The surface this antibody covered on its target, a DUF86 domain-containing protein from Chloroflexota, was mostly helical, with adjoining loops and a mix of hydrophobic and charged side chains. Every structure and every effect on binding described here came from a structure prediction model, so they are presumably fair guesses, but none was measured.

Target sequence: MTRGQQIYCRDILDRIRRIESYTSGGREAFIASELSQDGVIRSLEVIGEVVKRMDLSLLAQHPDIAWSDFAGFRDVLIHQYNNVRIDLVWRFAQEDLPALKQAVTALLRHLEDAADSSGALSDG

Starting Fv: VH: QVQLQQWGAGLLKPSETLSLTCAVYGGLVRMFSYSWIRQPPGKGLEWIGEINFLEITNYNPSLKSRVTMSVDTSKNQFSLKVSSVTAADTAVYFCARKIPAGRGPGVWGKGTTVTVSS VL: QSVLTQPPSASGTPGQRVSISCSGSSSNIGSSAVWWYQQLPGTAPKLLIFENNQRPSGVPDRFSGSKSGTSASLAISGLRSEDEADYYCAAFLKSDFMGVFGTGTKVTVL

Modelled complex:
């Protein structure tokens, strides 16, 4: 159980790292690159699918994160993709993504500490 | 814990525009999705619409031509406008925030009574 | 627009079990989770059940929800006088992002 939740946290952090890479060239480069835009959008979709599998008790530790919006992001893209504004995706990556990264990093450390406190690996 | 406070004009004449505001305390407005719901006197709940964290709006088709929802991130507020009101728009109007782990309202404002004169 | 149909009223005596039905279609209850709200007189609605059968913190376990096909049910076991309220089912649709509430059920404790 704890190990599976650690894997989910690492998956989210990996996708956040990809978003950071896709946006590292600045706003003008991002607006001009459909590839970078698609990469960020796909990464947000994957984050949402992983969030659906995470324990509600863990998500509740960070109530300032809109977990349900991430969980539903794929549905928005399928049904309302024409309404997705790229300038708001950019704003999210710059202004809101750091809070998500901090929350998931804290959850991972919490899970690692709990695993260490419950004892070392057994041979059997 | 998030709290919602709502206000707006409570008495309108037909053809005027209803304008309601909901302030968010204990969280940032742009981080979540929000809904407006109304309840005519003695009647049931009617979903008006929602606005999500990307500011994409979805409205009840029966109201869509007259409804606008918006977010003011500088004031940590979101708003509802209903144009061309009639007596049928008389209701208590509630703002609400979706729960973190679901698609529906969790935290509700206390409601604002709106009366449209005949 | 679609609506979820509920009986207009239900009643029971203290300690009894009361069930409230919510009838919909394949486009709403058949494809989306059901939510339940309690509205005490003169107050805003309060979330009782989300995602068919989940209770938020603070909701007593005598409230339970279920869904089968295009119908859902809220059950109140061990009925108490403070349960006298209006109850609404709701669905928040995935495909078109519409919210729909049921017609409402007034529960009376006799």
């Amino acid at each position: 159980m704890t190990r599976g939740q650690q894997i989910y946290c690492r998956d989210i952090l990996d996708r956040i790292r990809r978003i950071e890479s896709y946006t590292s060239g600045g706003r003008e480069a991002f607006i001009a690159s459909e590839l970078s835009q698609d990469g960020v959008i796909r990464s947000l979709e994957v984050i949402g699918e992983v969030v659906k599998r995470m324990d509600l008790s863990l998500l509740a530790q960070h109530p300032d994160i809109a977990w349900s919006d991430f969980a539903g992001f794929r549905d928005v893209l399928i049904h309302q993709y024409n309404n997705v504004r790229i300038d708001l995706v950019w704003r999210f990556a710059q202004e809101d993504l750091p809070a998500l990264k901090q929350a998931v990093t804290a959850l991972l450390r919490h899970l690692e500490d709990a695993a260490d406190s419950s004892g070392a690996l057994s041979d059997g | 814990q998030v709290q919602l406070q709502q206000w707006g004009a409570g008495l309108l004449k037909p053809s005027e525009t209803l304008s309601l505001t909901c302030a968010v305390y204990g969280g940032l407005v742009r981080m979540f999705s929000y809904s407006w719901i109304r309840q005519p006197p003695g009647k049931g709940l009617e979903w008006i619409g929602e606005i999500n964290f990307l500011e994409i709006t979805n409205y009840n088709p029966s109201l869509k031509s007259r409804v606008t929802m918006s977010v003011d991130t500088s004031k940590n507020q979101f708003s509802l406008k209903v144009s061309s009101v009639t007596a049928a728009d008389t209701a208590v109007y509630f703002c609400a925030r979706k729960i973190p782990a679901g698609r529906g309202p969790g935290v509700w404002g206390k409601g604002t009574t709106v009366t449209v004169s005949s | 627009q679609s609506v979820l149909t509920q009986p207009p009223s239900a009643s029971g005596t203290p300690g009894q079990r009361v069930s409230i039905s919510c009838s919909g279609s394949s486009s709403n209850i058949g494809s989306s989770a059901v939510w339940w709200y309690q509205q005490l007189p003169g107050t805003a609605p309060k979330l009782l059940i989300f995602e068919n059968n989940q209770r938020p913190s603070g909701v007593p376990d005598r409230f339970s929800g279920s869904k089968s096909g295009t119908s859902a049910s809220l059950a109140i076991s061990g009925l108490r006088s403070e349960d006298e309220a209006d109850y609404y089912c709701a669905a928040f649709l995935k495909s078109d992002f519409m919210g729909v509430f049921g017609t409402g059920t007034k529960v009376t404790v006799l």

Numbering is sequential along each chain. Antibody residues carry HC or LC for the heavy or light chain, and residues without a prefix are the target's.

The first mutant, HC Ala101Leu in CDR-H3, made the modelled interaction stronger. The alanine had only grazed Ser68, whereas leucine reached Leu59, Ala60 and Trp67, presumably burying hydrophobic surface beyond a methyl group's reach. Next door, HC Pro100 gained contact with Pro63 and a main-chain hydrogen bond to Trp67. This mutant became the incumbent, the design on which further substitutions were made and judged.

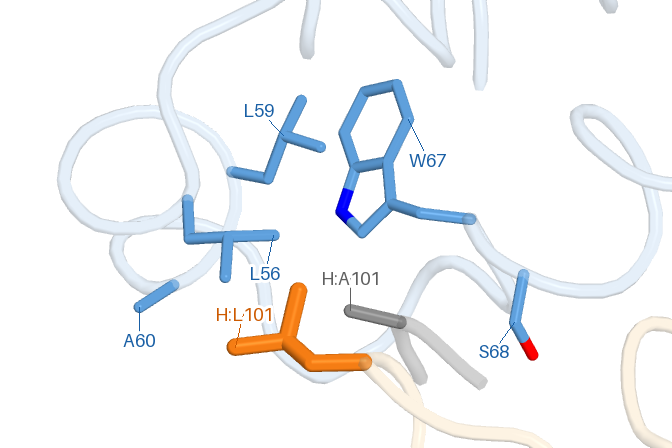
HC Ala101Leu, with the old side chain in gray, the new one in orange, and the target's Leu56, Leu59, Ala60, Trp67 and Ser68 in blue. Dashes in these pictures mark polar contacts in a single prediction; the text follows the consensus of the predictions, so the two can differ.

HC Arg103Gln, in the same loop, left predicted affinity about level. In the incumbent, arginine merely brushed Gly72 and Asp75, while glutamine hydrogen-bonded to the Ser68 backbone. That looked like an even trade, and the arginine stayed.

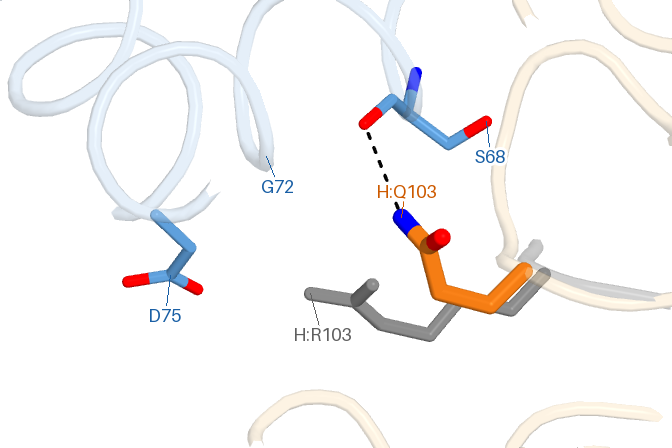
HC Arg103Gln beside Ser68, Gly72 and Asp75.

HC Pro105Met, further along CDR-H3, was predicted to be harmless but no help. Neither residue made lasting contact with the target, which probably explained the indifference, and the substitution was not kept.

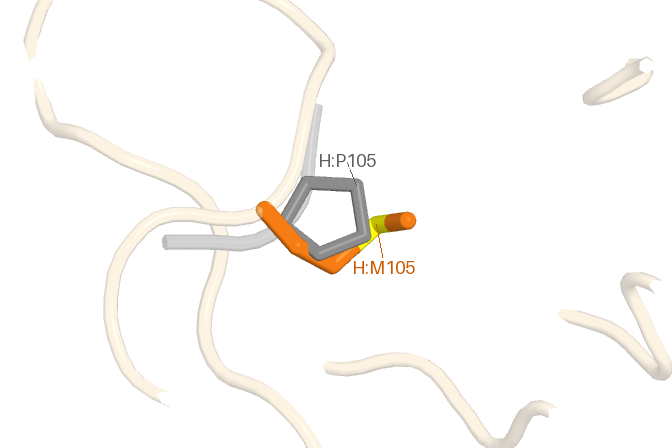
HC Pro105Met, with no target residue near enough to draw.

With HC Glu55Phe/Gly102Tyr, predicted affinity fell steeply. The CDR-H2 glutamate had formed salt bridges with Arg85 and Arg91 and rested on Leu88, and the CDR-H3 glycine had hydrogen-bonded through its backbone to Ser68. Phenylalanine could not replace that charge, and tyrosine may have strained the loop. The mutant had no reliable placement on the target, so both explanations were conjecture.

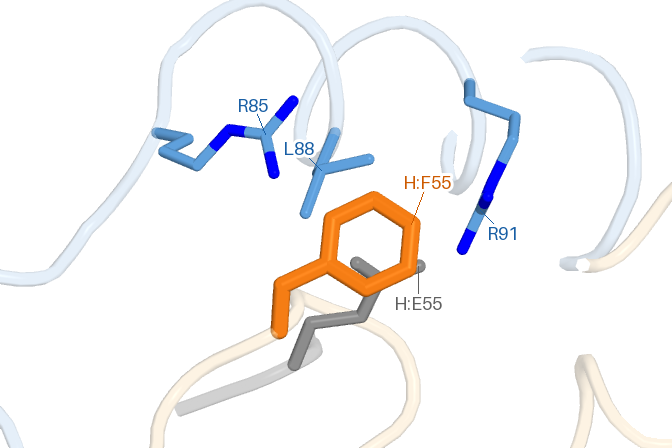
HC Glu55Phe, overlaid on the incumbent's pose, near Arg85, Leu88 and Arg91.

HC Gly102Lys/LC Phe97Asn was far less likely to bind, by the model. The phenylalanine, in CDR-L3, had lain across Asp75, Val76, His79 and Gln80, a surface that a small amide would probably cover poorly. No convincing complex emerged, and the two substitutions' effects could not be separated.

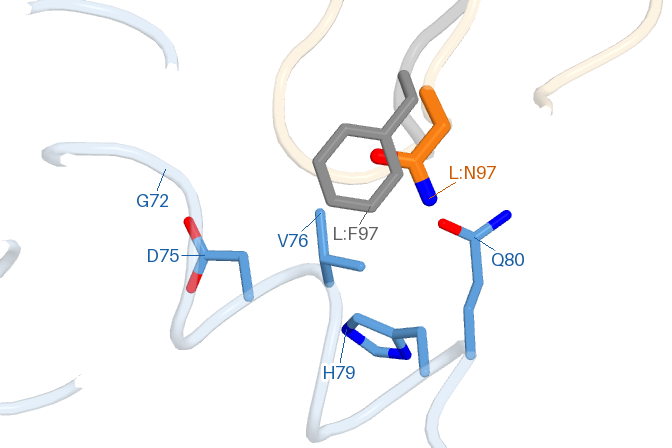
LC Phe97Asn, set onto the incumbent's pose, with Asp75, Val76, His79 and Gln80.

LC Phe97Pro alone made the modelled interaction much weaker. Changing this one residue was enough to leave the binding mode uncertain. Proline removed the aromatic face and may also have bent CDR-L3.

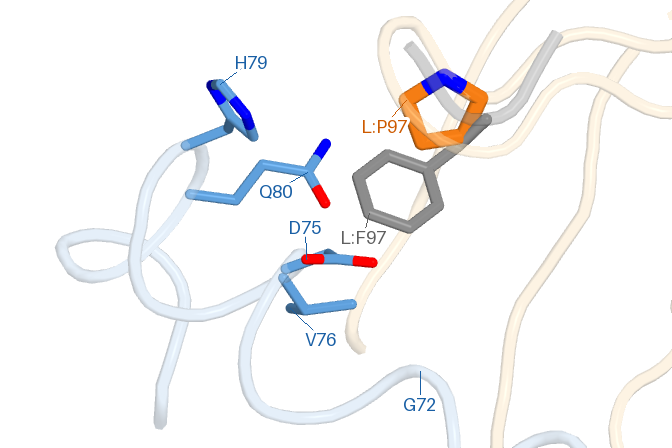
LC Phe97Pro, superposed on the incumbent's pose, facing Asp75, Val76, His79 and Gln80.

HC Met31Ser/LC Phe97Tyr was predicted to be very harmful. The CDR-H1 methionine had leaned on Asp96, which serine might not reach, and tyrosine added a hydroxyl that the site around Val76 might not accommodate. Without a trustworthy structure, either remained a suspect.

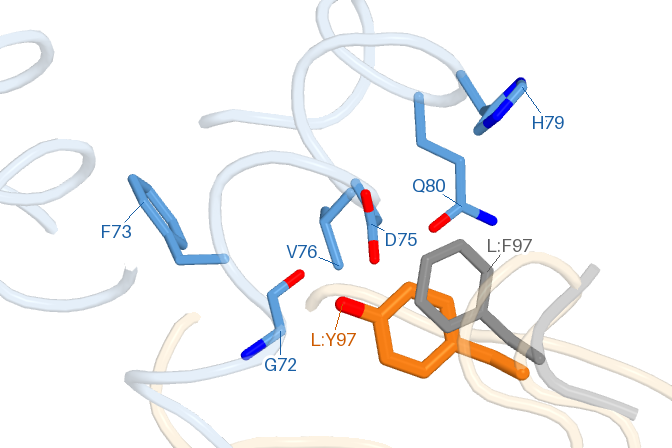
LC Phe97Tyr, laid onto the incumbent's pose, near Phe73, Asp75, Val76, His79 and Gln80.

HC Gly102Asp by itself sent predicted affinity sharply down. The glycine's hydrogen bond to Ser68 needed no side chain, and adding one left the complex poorly defined. The loop plausibly needed glycine's small size or unusual backbone angles, which would also fit the tyrosine and lysine mutants.

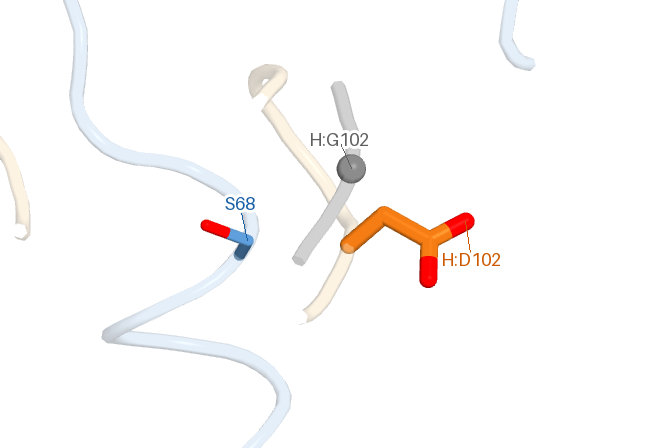
HC Gly102Asp next to Ser68.

For HC Phe53Tyr/Gly102Asp, the modelled interaction was far weaker. The CDR-H2 phenylalanine had nestled against Asp69, Phe73 and Phe92, and where the tyrosine sat was unclear. Since the aspartate had been so damaging alone, the pair said little about the extra hydroxyl.

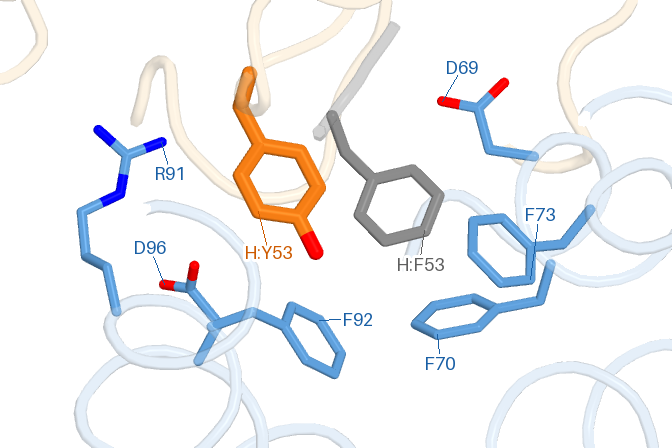
HC Phe53Tyr, overlaid on the incumbent's pose, among Asp69, Phe70, Phe73 and Phe92.

HC Leu54Tyr/Leu101Phe made binding much less likely, by the model. HC Leu54, in CDR-H2, had touched Phe73, while HC Leu101 occupied the patch at Leu59, Ala60 and Trp67. An aromatic ring may have been too bulky at either site, though the prediction was too uncertain to show which.

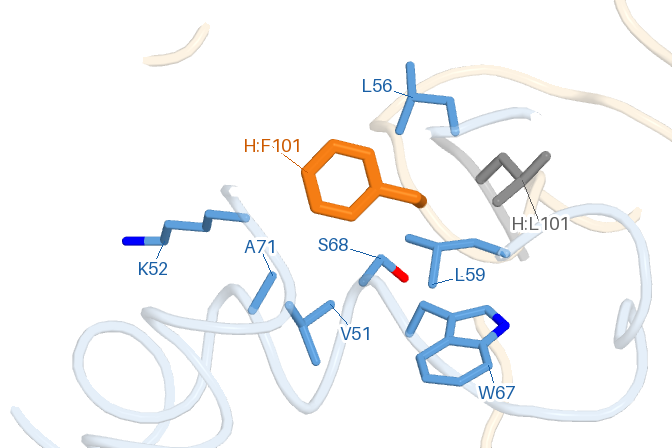
HC Leu101Phe with nearby residues including Leu56, Leu59 and Trp67.

HC Leu54Arg was predicted to do great harm. It put a charge where leucine had met the Phe73 ring, and the antibody no longer settled into a clear position. The cost of burying that charge was a likely cause.

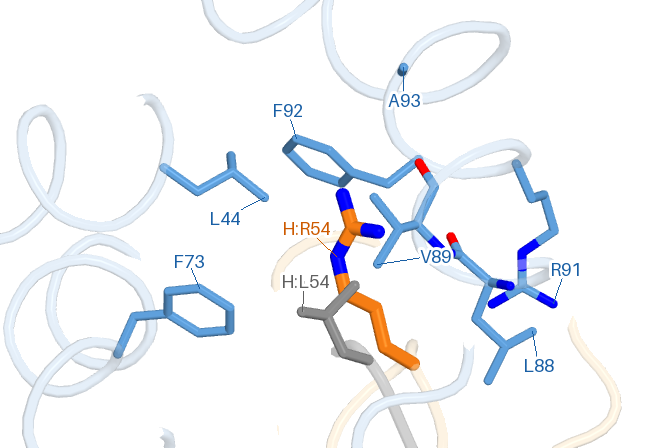
HC Leu54Arg, set onto the incumbent's pose, near Phe73, Leu88, Arg91 and Phe92.

LC Phe97Trp lowered predicted affinity a long way. No dependable contacts replaced those of phenylalanine along Asp75, Val76, His79 and Gln80. Aromatic character alone was apparently insufficient, and with the other replacements this suggested a site fitted closely to a phenyl ring.

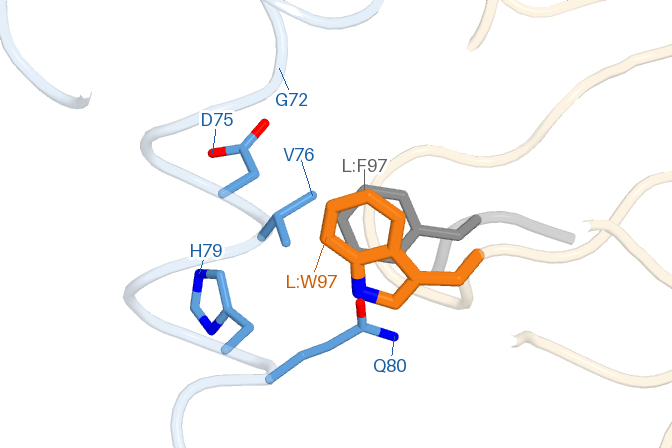
LC Phe97Trp beside Gly72, Asp75, Val76, His79 and Gln80.

With HC Ser33His/Gly102Thr, the modelled interaction got much weaker. The CDR-H1 serine had held Asp69 through both backbone and side-chain hydrogen bonds, a compact arrangement that histidine would struggle to copy. Losing the glycine could equally have accounted for the result, and there was no credible geometry to decide it.

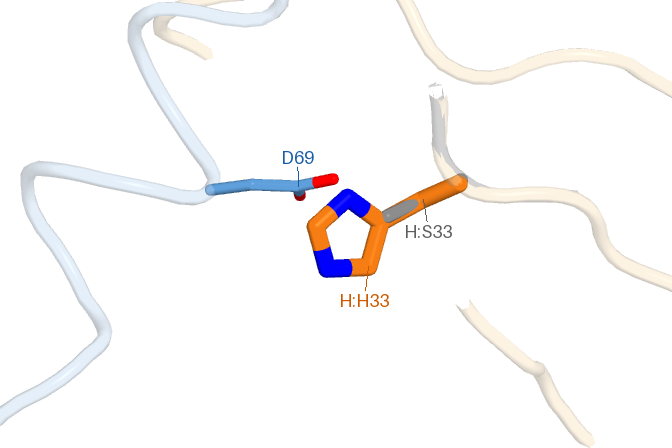
HC Ser33His, superposed on the incumbent's pose, opposite Asp69.

HC Leu54Val/Pro100Glu brought a large fall in predicted affinity. The proline had sat against Pro63 and made main-chain hydrogen bonds with Trp67 and Ser68. Glutamate may have loosened that stretch of CDR-H3, or valine may have stopped short of Phe73, but the mutant could not be placed well enough to tell.

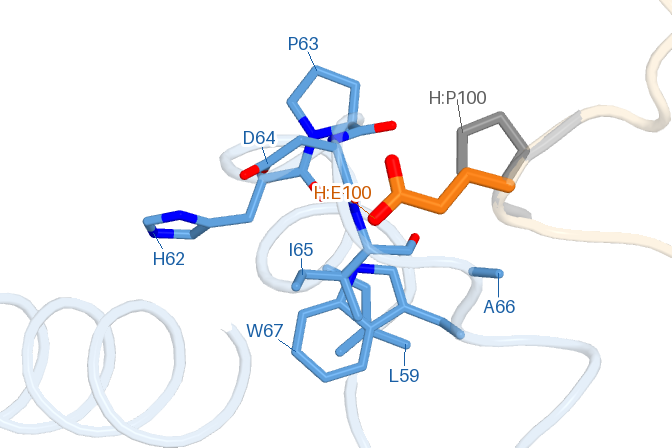
HC Pro100Glu, laid onto the incumbent's pose, near Leu59 and the stretch from His62 to Trp67.

HC Met31Arg brought a large rise in predicted affinity. Methionine had simply rested against Asp96. Arginine preserved that contact, formed a salt bridge with the same aspartate and hydrogen-bonded to the Glu95 backbone. A long, positive side chain seemed well matched to this acidic piece of helix, and the mutant, still carrying HC Leu101, became the incumbent.

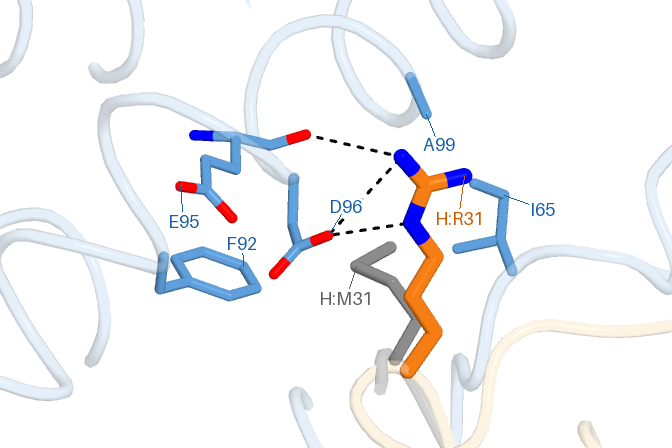
HC Met31Arg with Ile65, Phe92, Glu95, Asp96 and Ala99.

HC Phe32Lys/Phe53Asn was much less likely to bind, by the model. HC Phe32, in CDR-H1, had covered the loop of Asp64, Ile65 and Ala66. In this incumbent, HC Phe53 contacted Asp69, Phe70 and Phe92, with a backbone hydrogen bond to Asp69. Swapping both rings for polar groups probably sacrificed buried surface, although the new contacts were unresolved and neither substitution was tested alone.

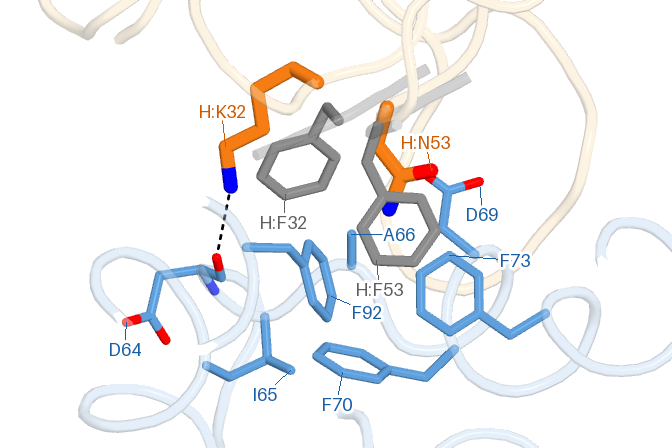
HC Phe32Lys/Phe53Asn near Asp64, Ile65, Ala66, Asp69, Phe70, Phe73 and Phe92.

HC Phe53Pro/Ile99His was predicted to be helpful. Proline lost the backbone hydrogen bond to Asp69 and the contact with Phe70, but fitted against Asp69, Phe73 and Phe92. In CDR-H3, histidine kept the backbone hydrogen bond that isoleucine had made to Ser68, and neighbouring HC Lys98 gained a salt bridge to Asp69. A small resettling of the loops may have been responsible, but neither substitution could be credited separately. Both were carried forward.

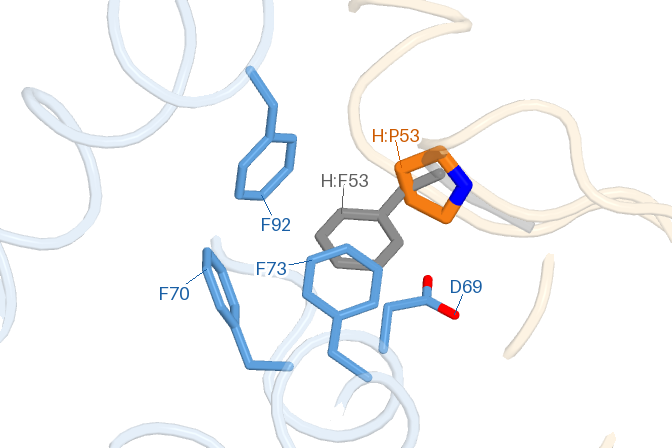
HC Phe53Pro among Asp69, Phe70, Phe73 and Phe92.

The best design overall therefore carried HC Met31Arg/Phe53Pro/Ile99His/Ala101Leu with an unchanged light chain. Its interface was modelled confidently, and its predicted affinity was far above that of the start.

Final Fv: VH: QVQLQQWGAGLLKPSETLSLTCAVYGGLVRRFSYSWIRQPPGKGLEWIGEINPLEITNYNPSLKSRVTMSVDTSKNQFSLKVSSVTAADTAVYFCARKHPLGRGPGVWGKGTTVTVSS VL: QSVLTQPPSASGTPGQRVSISCSGSSSNIGSSAVWWYQQLPGTAPKLLIFENNQRPSGVPDRFSGSKSGTSASLAISGLRSEDEADYYCAAFLKSDFMGVFGTGTKVTVL

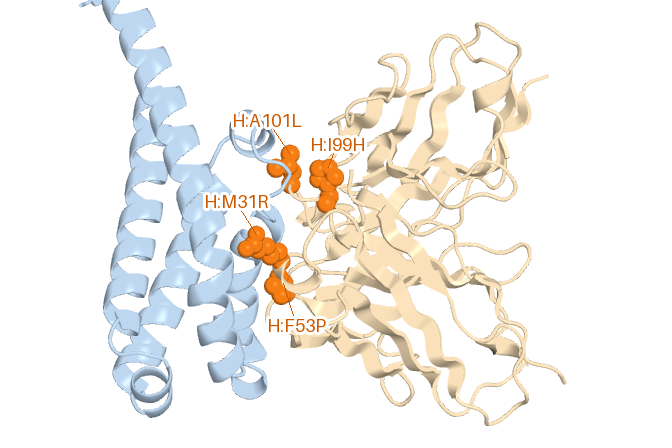
The whole final complex, with the target in pale blue, the antibody in pale orange and the side chains that differ from the start as orange spheres.

Taken together, the predictions favored complementary charge around a closely fitted nonpolar contact. The acidic Glu95 and Asp96 were best met by HC Arg31 alongside HC Arg30, and the patch at Leu59, Ala60 and Trp67 by an aliphatic side chain with the reach of HC Leu101. The final model also paired HC Glu55 with Arg85 and Arg91, and HC Ser33 and HC Lys98 with Asp69, though none of these was tested alone. HC Arg103 bridged to Asp75, but glutamine had served about as well earlier.

For packing, the predictions favored HC Leu54 on Phe73 and Phe92, and the plain ring of LC Phe97 against Asp75 and Gln80. HC Phe32 remained over the Ile65 loop, while HC Pro53 suggested that its own position needed no aromatic ring. CDR-H3 held Trp67 and Ser68 through its backbone and did best with HC Pro100 and HC Gly102 intact. The clearest things to avoid, by the model, were a side chain in place of HC Gly102, a positive charge in place of HC Leu54, and any of the tested replacements for LC Phe97, whether smaller or larger.